Nanobody substitutions against a fungal TUDOR domain protein

The starting design is a nanobody that sits across several strands and an adjoining loop of its target, the Hypervirulence associated protein TUDOR domain-containing protein from Agaricomycetes (possibly a single domain of it). All structures and effects described here are predictions from a structural model, likely but not verified by experiment.

Target sequence: MSSIKVSWKNPNEYKNQPAKKQEVETDVKDSSQSSAAERKGATEAIIRGGIHKSQPGGDQKEHVTVDYKKADGDHVTTKHVYVNP

Starting nanobody: QVQLVETGGGLVQAGGSLRLSCVASGGTSDIYFMGWFRQAPGKERDFVAGILITTGRTYYQDSVKGRFTISRDNAKNTVYLQMNSLKPEDTAVYYCKAVVFGSSPDAPDYNVWGRGTLVTVSS

The predicted pose of the binder on its target:
Amino acid sequence: MSSIKVSWKNPNEYKNQPAKKQEVETDVKDSSQSSAAERKGATEAIIRGGIHKSQPGGDQKEHVTVDYKKADGDHVTTKHVYVNP
Amino acid sequence: QVQLVETGGGLVQAGGSLRLSCVASGGTSDIYFMGWFRQAPGKERDFVAGILITTGRTYYQDSVKGRFTISRDNAKNTVYLQMNSLKPEDTAVYYCKAVVFGSSPDAPDYNVWGRGTLVTVSS
Repeated sequence: MSSIKVSWKNPNEYKNQPAKKQEVETDVKDSSQSSAAERKGATEAIIRGGIHKSQPGGDQKEHVTVDYKKADGDHVTTKHVYVNP
Repeated sequence: QVQLVETGGGLVQAGGSLRLSCVASGGTSDIYFMGWFRQAPGKERDFVAGILITTGRTYYQDSVKGRFTISRDNAKNTVYLQMNSLKPEDTAVYYCKAVVFGSSPDAPDYNVWGRGTLVTVSS
């Protein structure tokens, strides 16, 4: 289980849908991407924007884009994390 | 472009205090992190303290916890480092760092550094 801290680039994203906001945050925190980034030194997972779908012709699964950062602000990686898997 | 200017460095006796300021200008709405690093002569630049602009969450190097406090004034795009109980080992040039979101979804984030301010702690 990752100890990474999850936040939003725009803190108002899904402000009026707190259950959805929390669900996305949980999906990000529990993701393999967060565990892998934490092993590379990340302490923050910053959700860049709202939920998107894969391109037409793909699996159409919803995801968010997550920037992983170290405590000193340095970038680790950017990953797509599926939500509602 | 984001530019950073540090002030507040100087000479102080051990046990004393100093407050550093870092003022950001330019495209400051895209800054998501500001923090302080320090570099003593002959050493690498080391992390001291940082603050995540979007949440206010702070991080500290273990050796400064309880002595240094990072804070911000959002209205003035300014970050402060309050340094108390200073030790000679804290002597260094202190640099402000900002991390700025890239200009497009695929552009990498980038770092901006100030020119530094010298802190000398005498015994």

Numbering is sequential along each chain and follows no antibody scheme. In CDR1, nanobody Y32 lies against target I46 and K69, while F33 covers target D72 and G73 in the loop. Framework residues F37 and F47 also meet D72. From CDR2, R57 and Y59 converge on target E44. In CDR3, K97 and D109 form salt bridges with target D74 and K69 respectively, V99 rests on G73, F101 rests on K9, and the backbone of P105 hydrogen-bonds to R48. Every substitution is in the nanobody, and each mutant is made from and compared with the incumbent, the best design up to that point.

The first mutant combines Y59->T and V99->T. Y59 hydrogen-bonds to target T43 and E44 and lies against them and A71, while V99 contacts target G73. The pair is disfavored by the calculation, and the model cannot place the mutant reliably. Threonine is probably too short to replace the tyrosine, but the two effects cannot be separated.

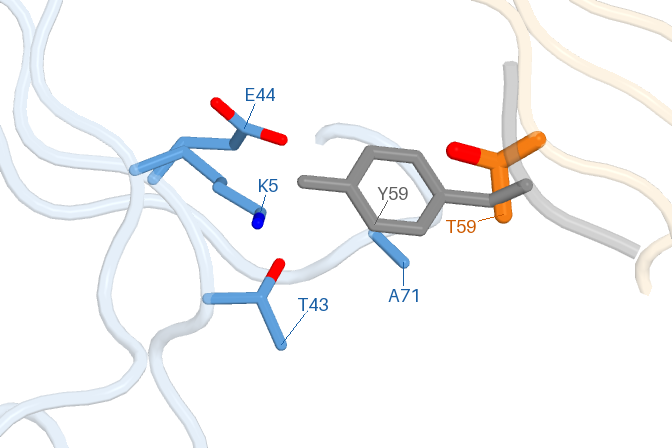
Y59->T, with the old side chain in gray, the new one in orange, and target K5, T43, E44 and A71 in blue. Throughout, dashed lines are the polar contacts of just the one model drawn; the discussion ignores those that don't recur across predictions.

Y32->E is paired with Y59->D. Besides covering target I46 and K69, Y32 hydrogen-bonds to K69 and the G73 backbone, while Y59 holds target T43, E44 and A71. This mutant scores below the incumbent and has no dependable binding mode. Both aromatic rings are gone, and an aspartate near E44 may add repulsion, so either substitution could be responsible.

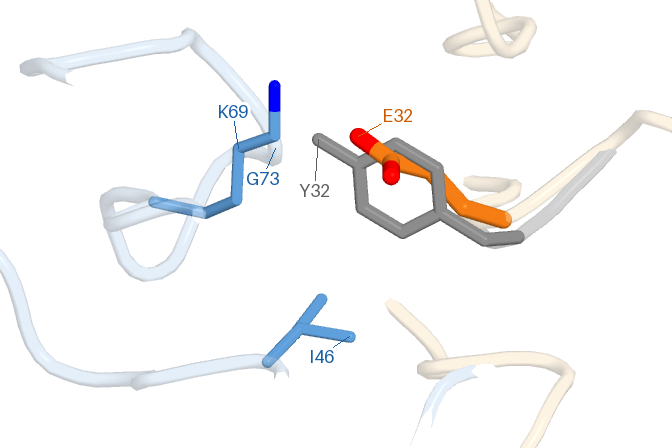
Y32->E, laid onto the earlier design's pose, with target I46, K69 and G73.

T54->S removes a methyl group from a CDR2 residue that only grazes target W8 and K9. The change is computed to be unfavorable, and the nanobody's position becomes uncertain. Such faint contacts do not explain the result.

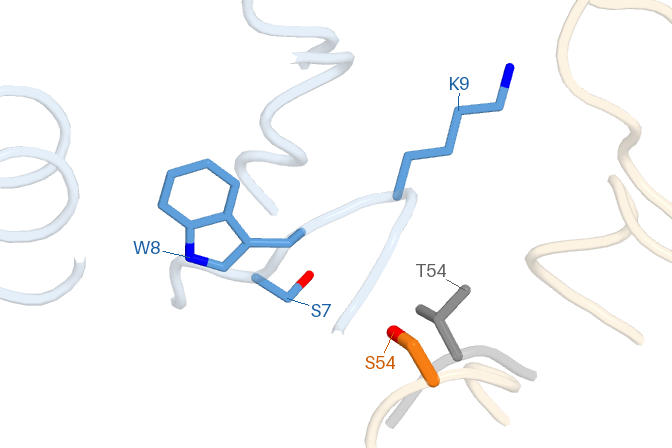
T54->S beside target S7, W8 and K9.

F101->W and A107->T come together in CDR3, where F101 touches target K9 and A107 has no consistent partner. The mutant is expected to be a much stronger binder and becomes the incumbent, carrying both substitutions forward. W101 keeps K9 and also reaches target I46, D67 and K69, while T107 stays clear of the target. Elsewhere, nanobody L52 settles against target E44, and nanobody D109 is no longer close to the like-charged D67. The larger indole ring plausibly drives the gain by covering I46 and the hydrocarbon stems of the lysines, although it is not tested alone.

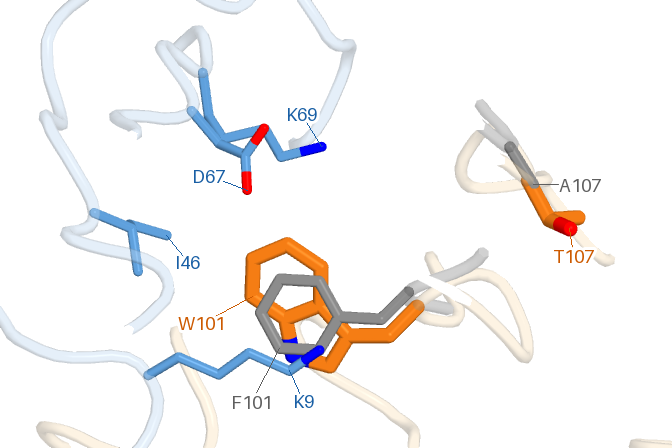
F101->W and A107->T, with target K9, I46, D67 and K69.

T54->S is tried on this new incumbent, where T54 just brushes target K9. It scores about level, and T54 is kept. The serine makes an equally faint contact with target W8. The methyl group seems to contribute little here, and the contacts do not show why the earlier background responded differently.

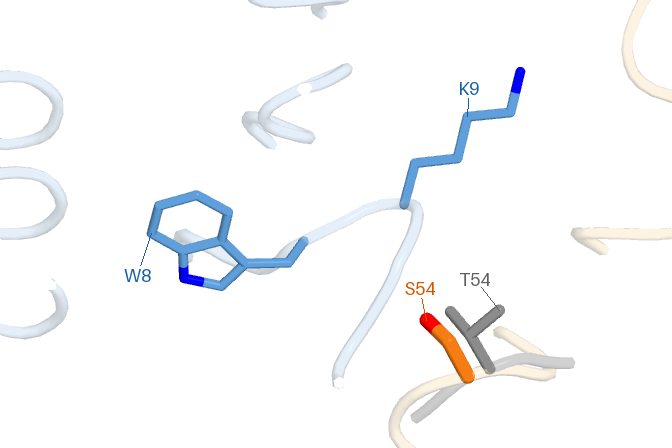
T54->S near target W8 and K9.

N111->D alters a CDR3 asparagine that hydrogen-bonds to target D74. The calculation disfavors it. The aspartate puts a negative charge next to D74, probably turning a helpful polar contact into a repulsive one.

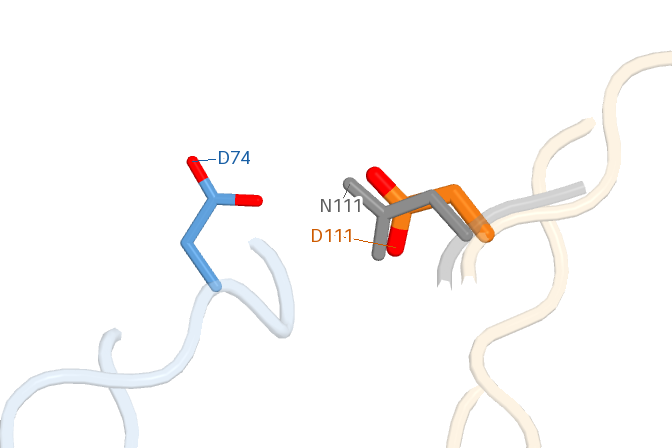
N111->D next to target D74.

F33->L replaces the ring that covers target D72 and G73. The mutant is expected to be a much weaker binder, and no convincing complex emerges. Glycine leaves the loop's backbone exposed, and a flat ring probably lies on that surface better than a branched side chain can.

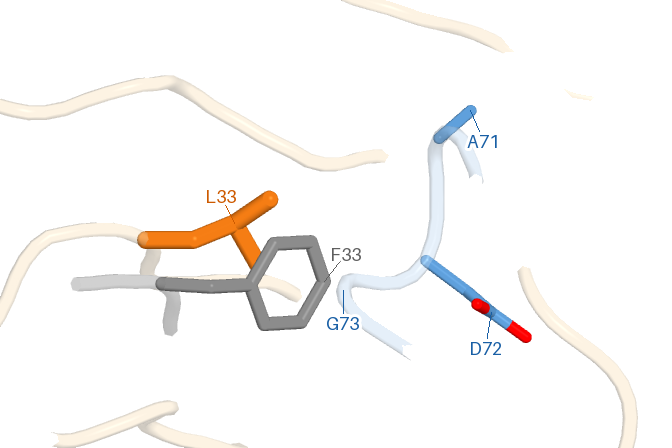
F33->L at the target loop of A71, D72 and G73.

T55->E changes a CDR2 residue in marginal contact with target S7. This is favored by the calculation, and E55 joins the incumbent. The glutamate rests against S7 and nanobody T54 now meets target P11, although R57 lies less closely against target E44 while keeping its salt bridge. The longer side chain probably helps by closing a gap at the edge of the interface, since it forms no salt bridge of its own.

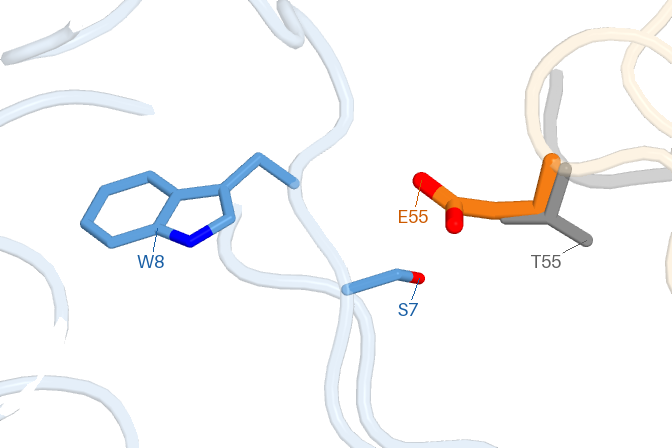
T55->E beside target S7 and W8.

N111->D is repeated with E55 present, and N111 again starts out hydrogen-bonded to target D74. The mutant scores below the incumbent. The two carboxylates are neighbors as before, which supports charge repulsion as the cause.

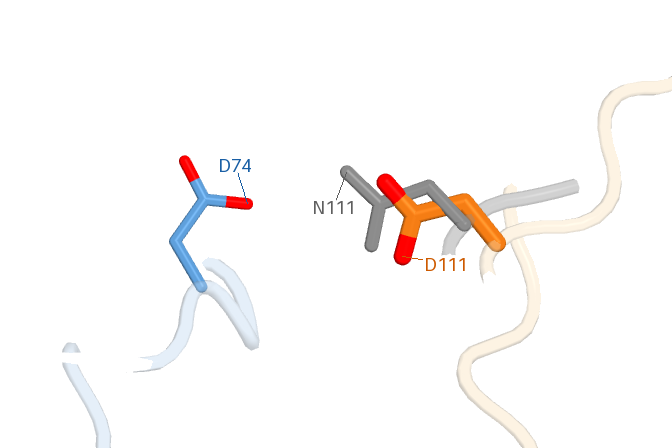
N111->D and target D74.

R57->S shortens the arginine that lies along target K5 and forms a salt bridge with target E44. It is computed to be strongly unfavorable, leaving the model unsure where the nanobody sits. Serine is presumably too short to reach either partner.

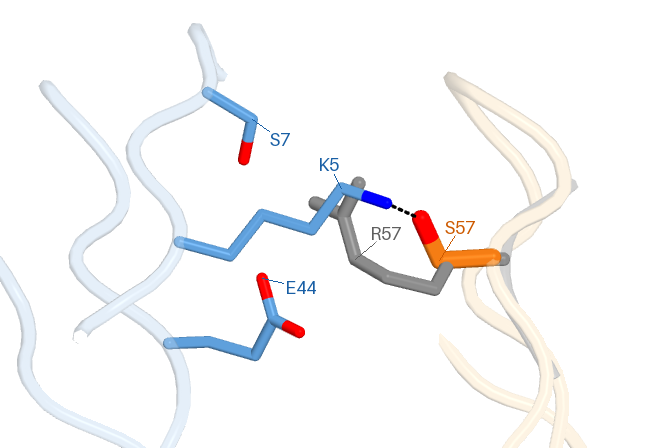
R57->S with target K5, S7 and E44.

F33->L and N111->D are then combined, changing the ring over target D72 and G73 and the hydrogen bond to target D74. The mutant scores far below the incumbent and cannot be docked with any certainty. Each substitution is unfavorable alone, and the severity resembles that of F33->L.

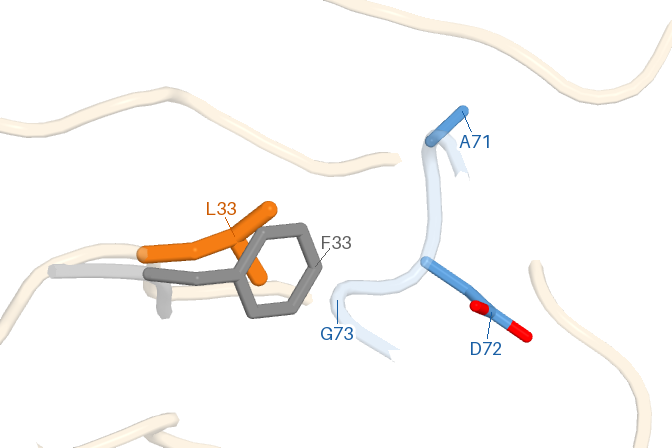
F33->L from the double mutant, with target A71, D72 and G73.

Another mutant pairs F33->L with R57->K, altering the same loop contact along with the arginine that engages target K5 and E44. The calculation strongly disfavors it, again without a settled binding mode. Lysine keeps the positive charge, but F33->L alone has a similar effect, so whether lysine can stand in for R57 remains open.

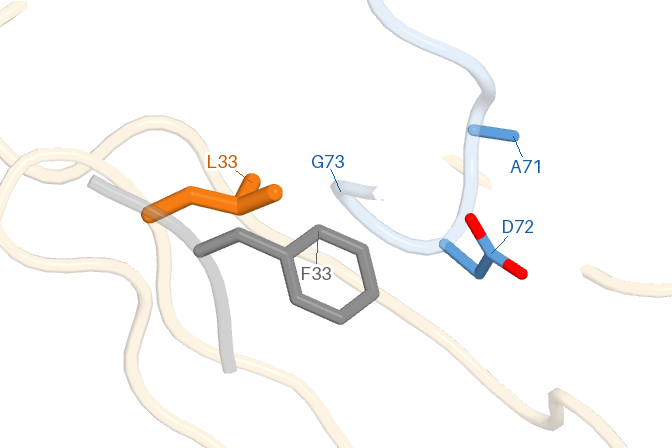
F33->L from the mutant that also carries R57->K, with target A71, D72 and G73.

L52->V trims a CDR2 side chain that rests against target E44. The mutant is expected to be a stronger binder, and V52 is carried forward. Valine keeps the E44 contact, while nanobody Y32 loses its hydrogen bond to the target G73 backbone and T54 leaves target P11. The contacts do not account for the gain, though a compact, beta-branched residue may fit this spot more easily.

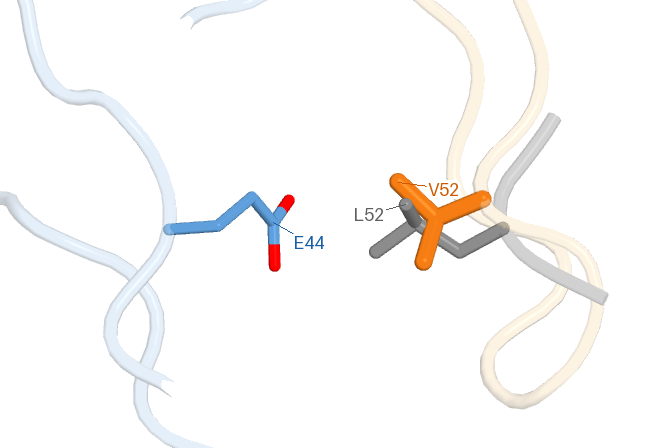
L52->V against target E44.

F33->H puts an imidazole in place of the phenyl ring over target D72 and G73. The calculation is essentially indifferent, so F33 stays. Histidine keeps both contacts and hydrogen-bonds to the backbone of target A71, which nanobody F47 now also touches. A polar ring evidently serves about as well, suggesting that flat shape matters more here than hydrophobicity.

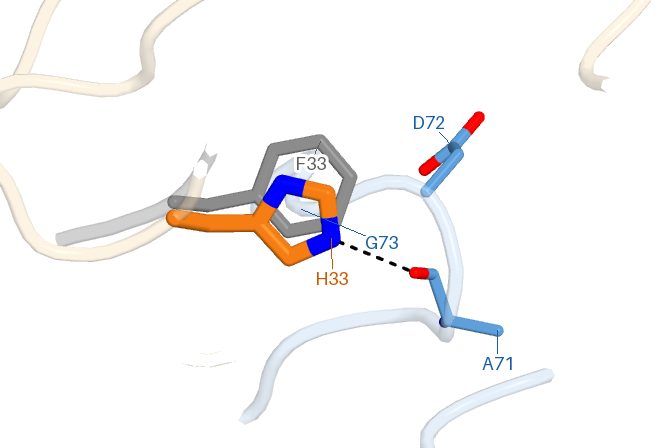
F33->H over target A71, D72 and G73.

F33->I places a beta-branched aliphatic residue at the same site over target D72 and G73. This is computed to be highly unfavorable. Isoleucine keeps G73 but loses D72, and nanobody W101 slips off target K69. A hydrogen bond from Y32 to target K69 and a contact from F47 to target A71 do not compensate. Taken with leucine and histidine, the result points to a need for an aromatic ring.

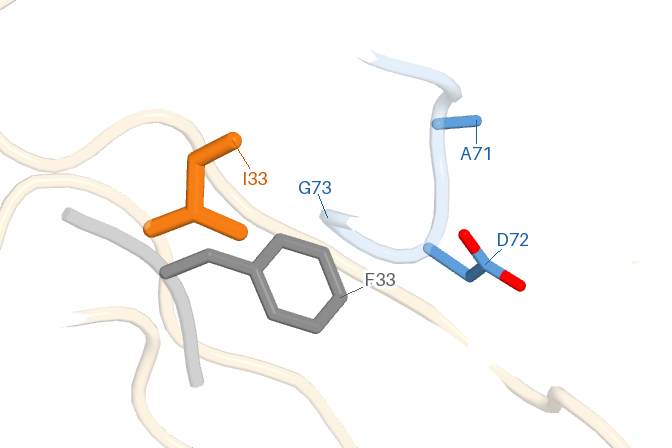
F33->I with target A71, D72 and G73.

Y59->L exchanges the tyrosine that hydrogen-bonds to target T43 and E44 and also touches A71. The mutant scores far below the incumbent, with no trustworthy placement on the target. Leucine lacks both the hydroxyl and the ring, either of which may matter. This single substitution is consistent with the poor showing of the earlier pairs that removed Y59.

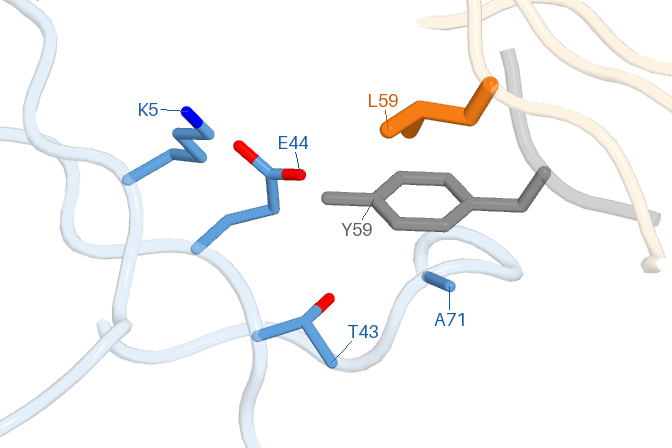
Y59->L with target K5, T43, E44 and A71.

R57->E reverses the charge of the residue that contacts target K5 and pairs with target E44. It is expected to be a weaker binder. The glutamate only skims K5 and E44, and the lost salt bridge is the likely cost. The drop is milder than for serine on an earlier incumbent, so charge is probably not the whole explanation, and side-chain length may also count.

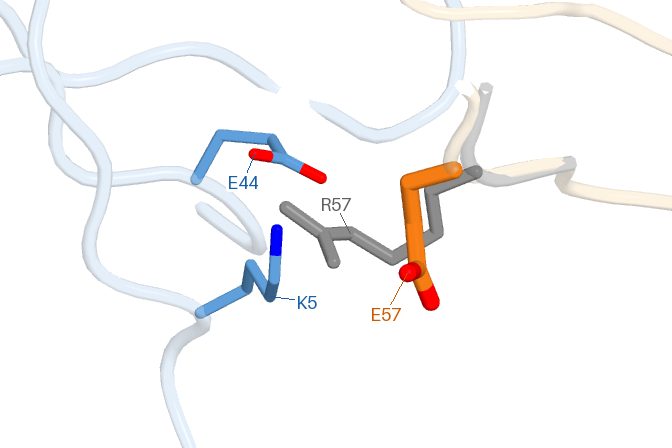
R57->E between target K5 and E44.

N111->R introduces a positive charge where the asparagine now makes only slight contact with target D74. The mutant scores about the same as the incumbent, and N111 is retained. Arginine does form a salt bridge with D74. The cost of desolvating and ordering a long side chain may cancel the benefit, and nanobody K97 already pairs with that aspartate.

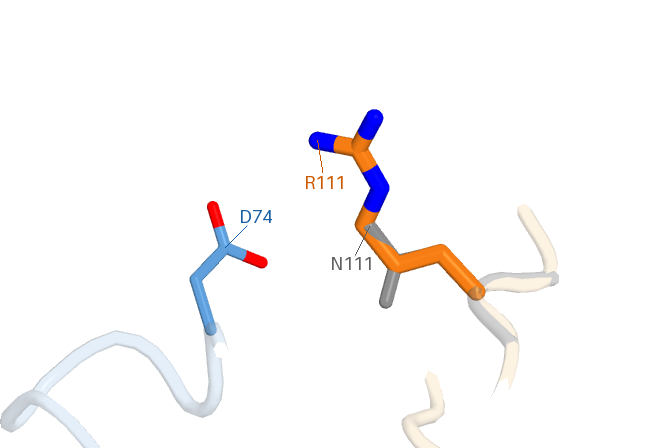
N111->R with target D74.

Y32->I replaces the ring lying on target I46 and K69. The substitution is heavily disfavored by the calculation. Isoleucine hardly reaches I46 and loses K69, while nanobody W101 gives up K69 and meets target R48. The tyrosine appears both to cover this patch and to help hold the tryptophan in position.

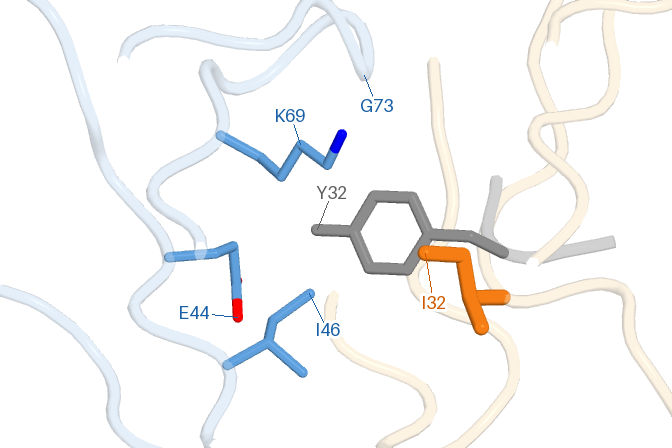
Y32->I with target E44, I46, K69 and G73.

The best design overall carries L52->V, T55->E, F101->W and A107->T. It is expected to be a much stronger binder than the starting design, and its interface is modelled with confidence.

Final nanobody: QVQLVETGGGLVQAGGSLRLSCVASGGTSDIYFMGWFRQAPGKERDFVAGIVITEGRTYYQDSVKGRFTISRDNAKNTVYLQMNSLKPEDTAVYYCKAVVWGSSPDTPDYNVWGRGTLVTVSS

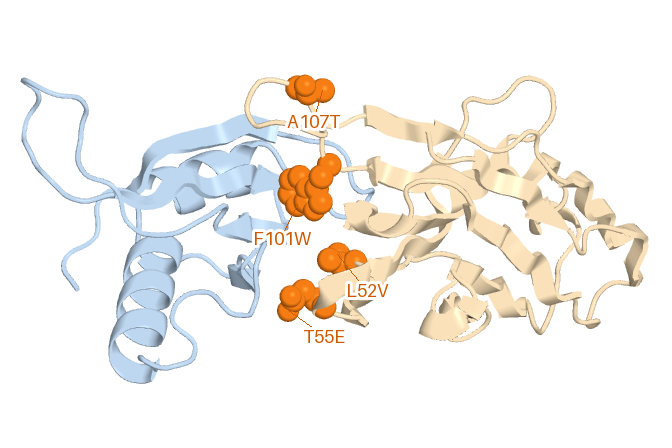
The final complex, with the target in pale blue, the nanobody in pale orange, and side chains that differ from the start as orange spheres.

Against this target, the predictions favor an interface built on aromatic side chains. Tyrosine at nanobody position 32 and tryptophan at 101 share the patch around target I46 and K69, although the tryptophan's benefit is seen only together with T107. Position 33 needs a flat ring, phenylalanine or histidine, over target D72 and G73. Tyrosine at 59 and arginine at 57 hold the region around target E44, supported by a compact valine at 52 and a glutamate at 55 that reaches target S7. The salt bridges from K97 to target D74 and from D109 to target K69 persist, as do the contacts of F37 and F47 with target D72, but none of these is tested by substitution.

The predictions argue against branched aliphatic residues in place of the rings at 32, 33 and 59, against serine or glutamate at 57, and against a negative charge at 111 beside target D74. The extra hydrogen bond at 33 and salt bridge at 111 bring no computed gain, so keeping the aromatic contacts intact appears to matter more than adding polar ones.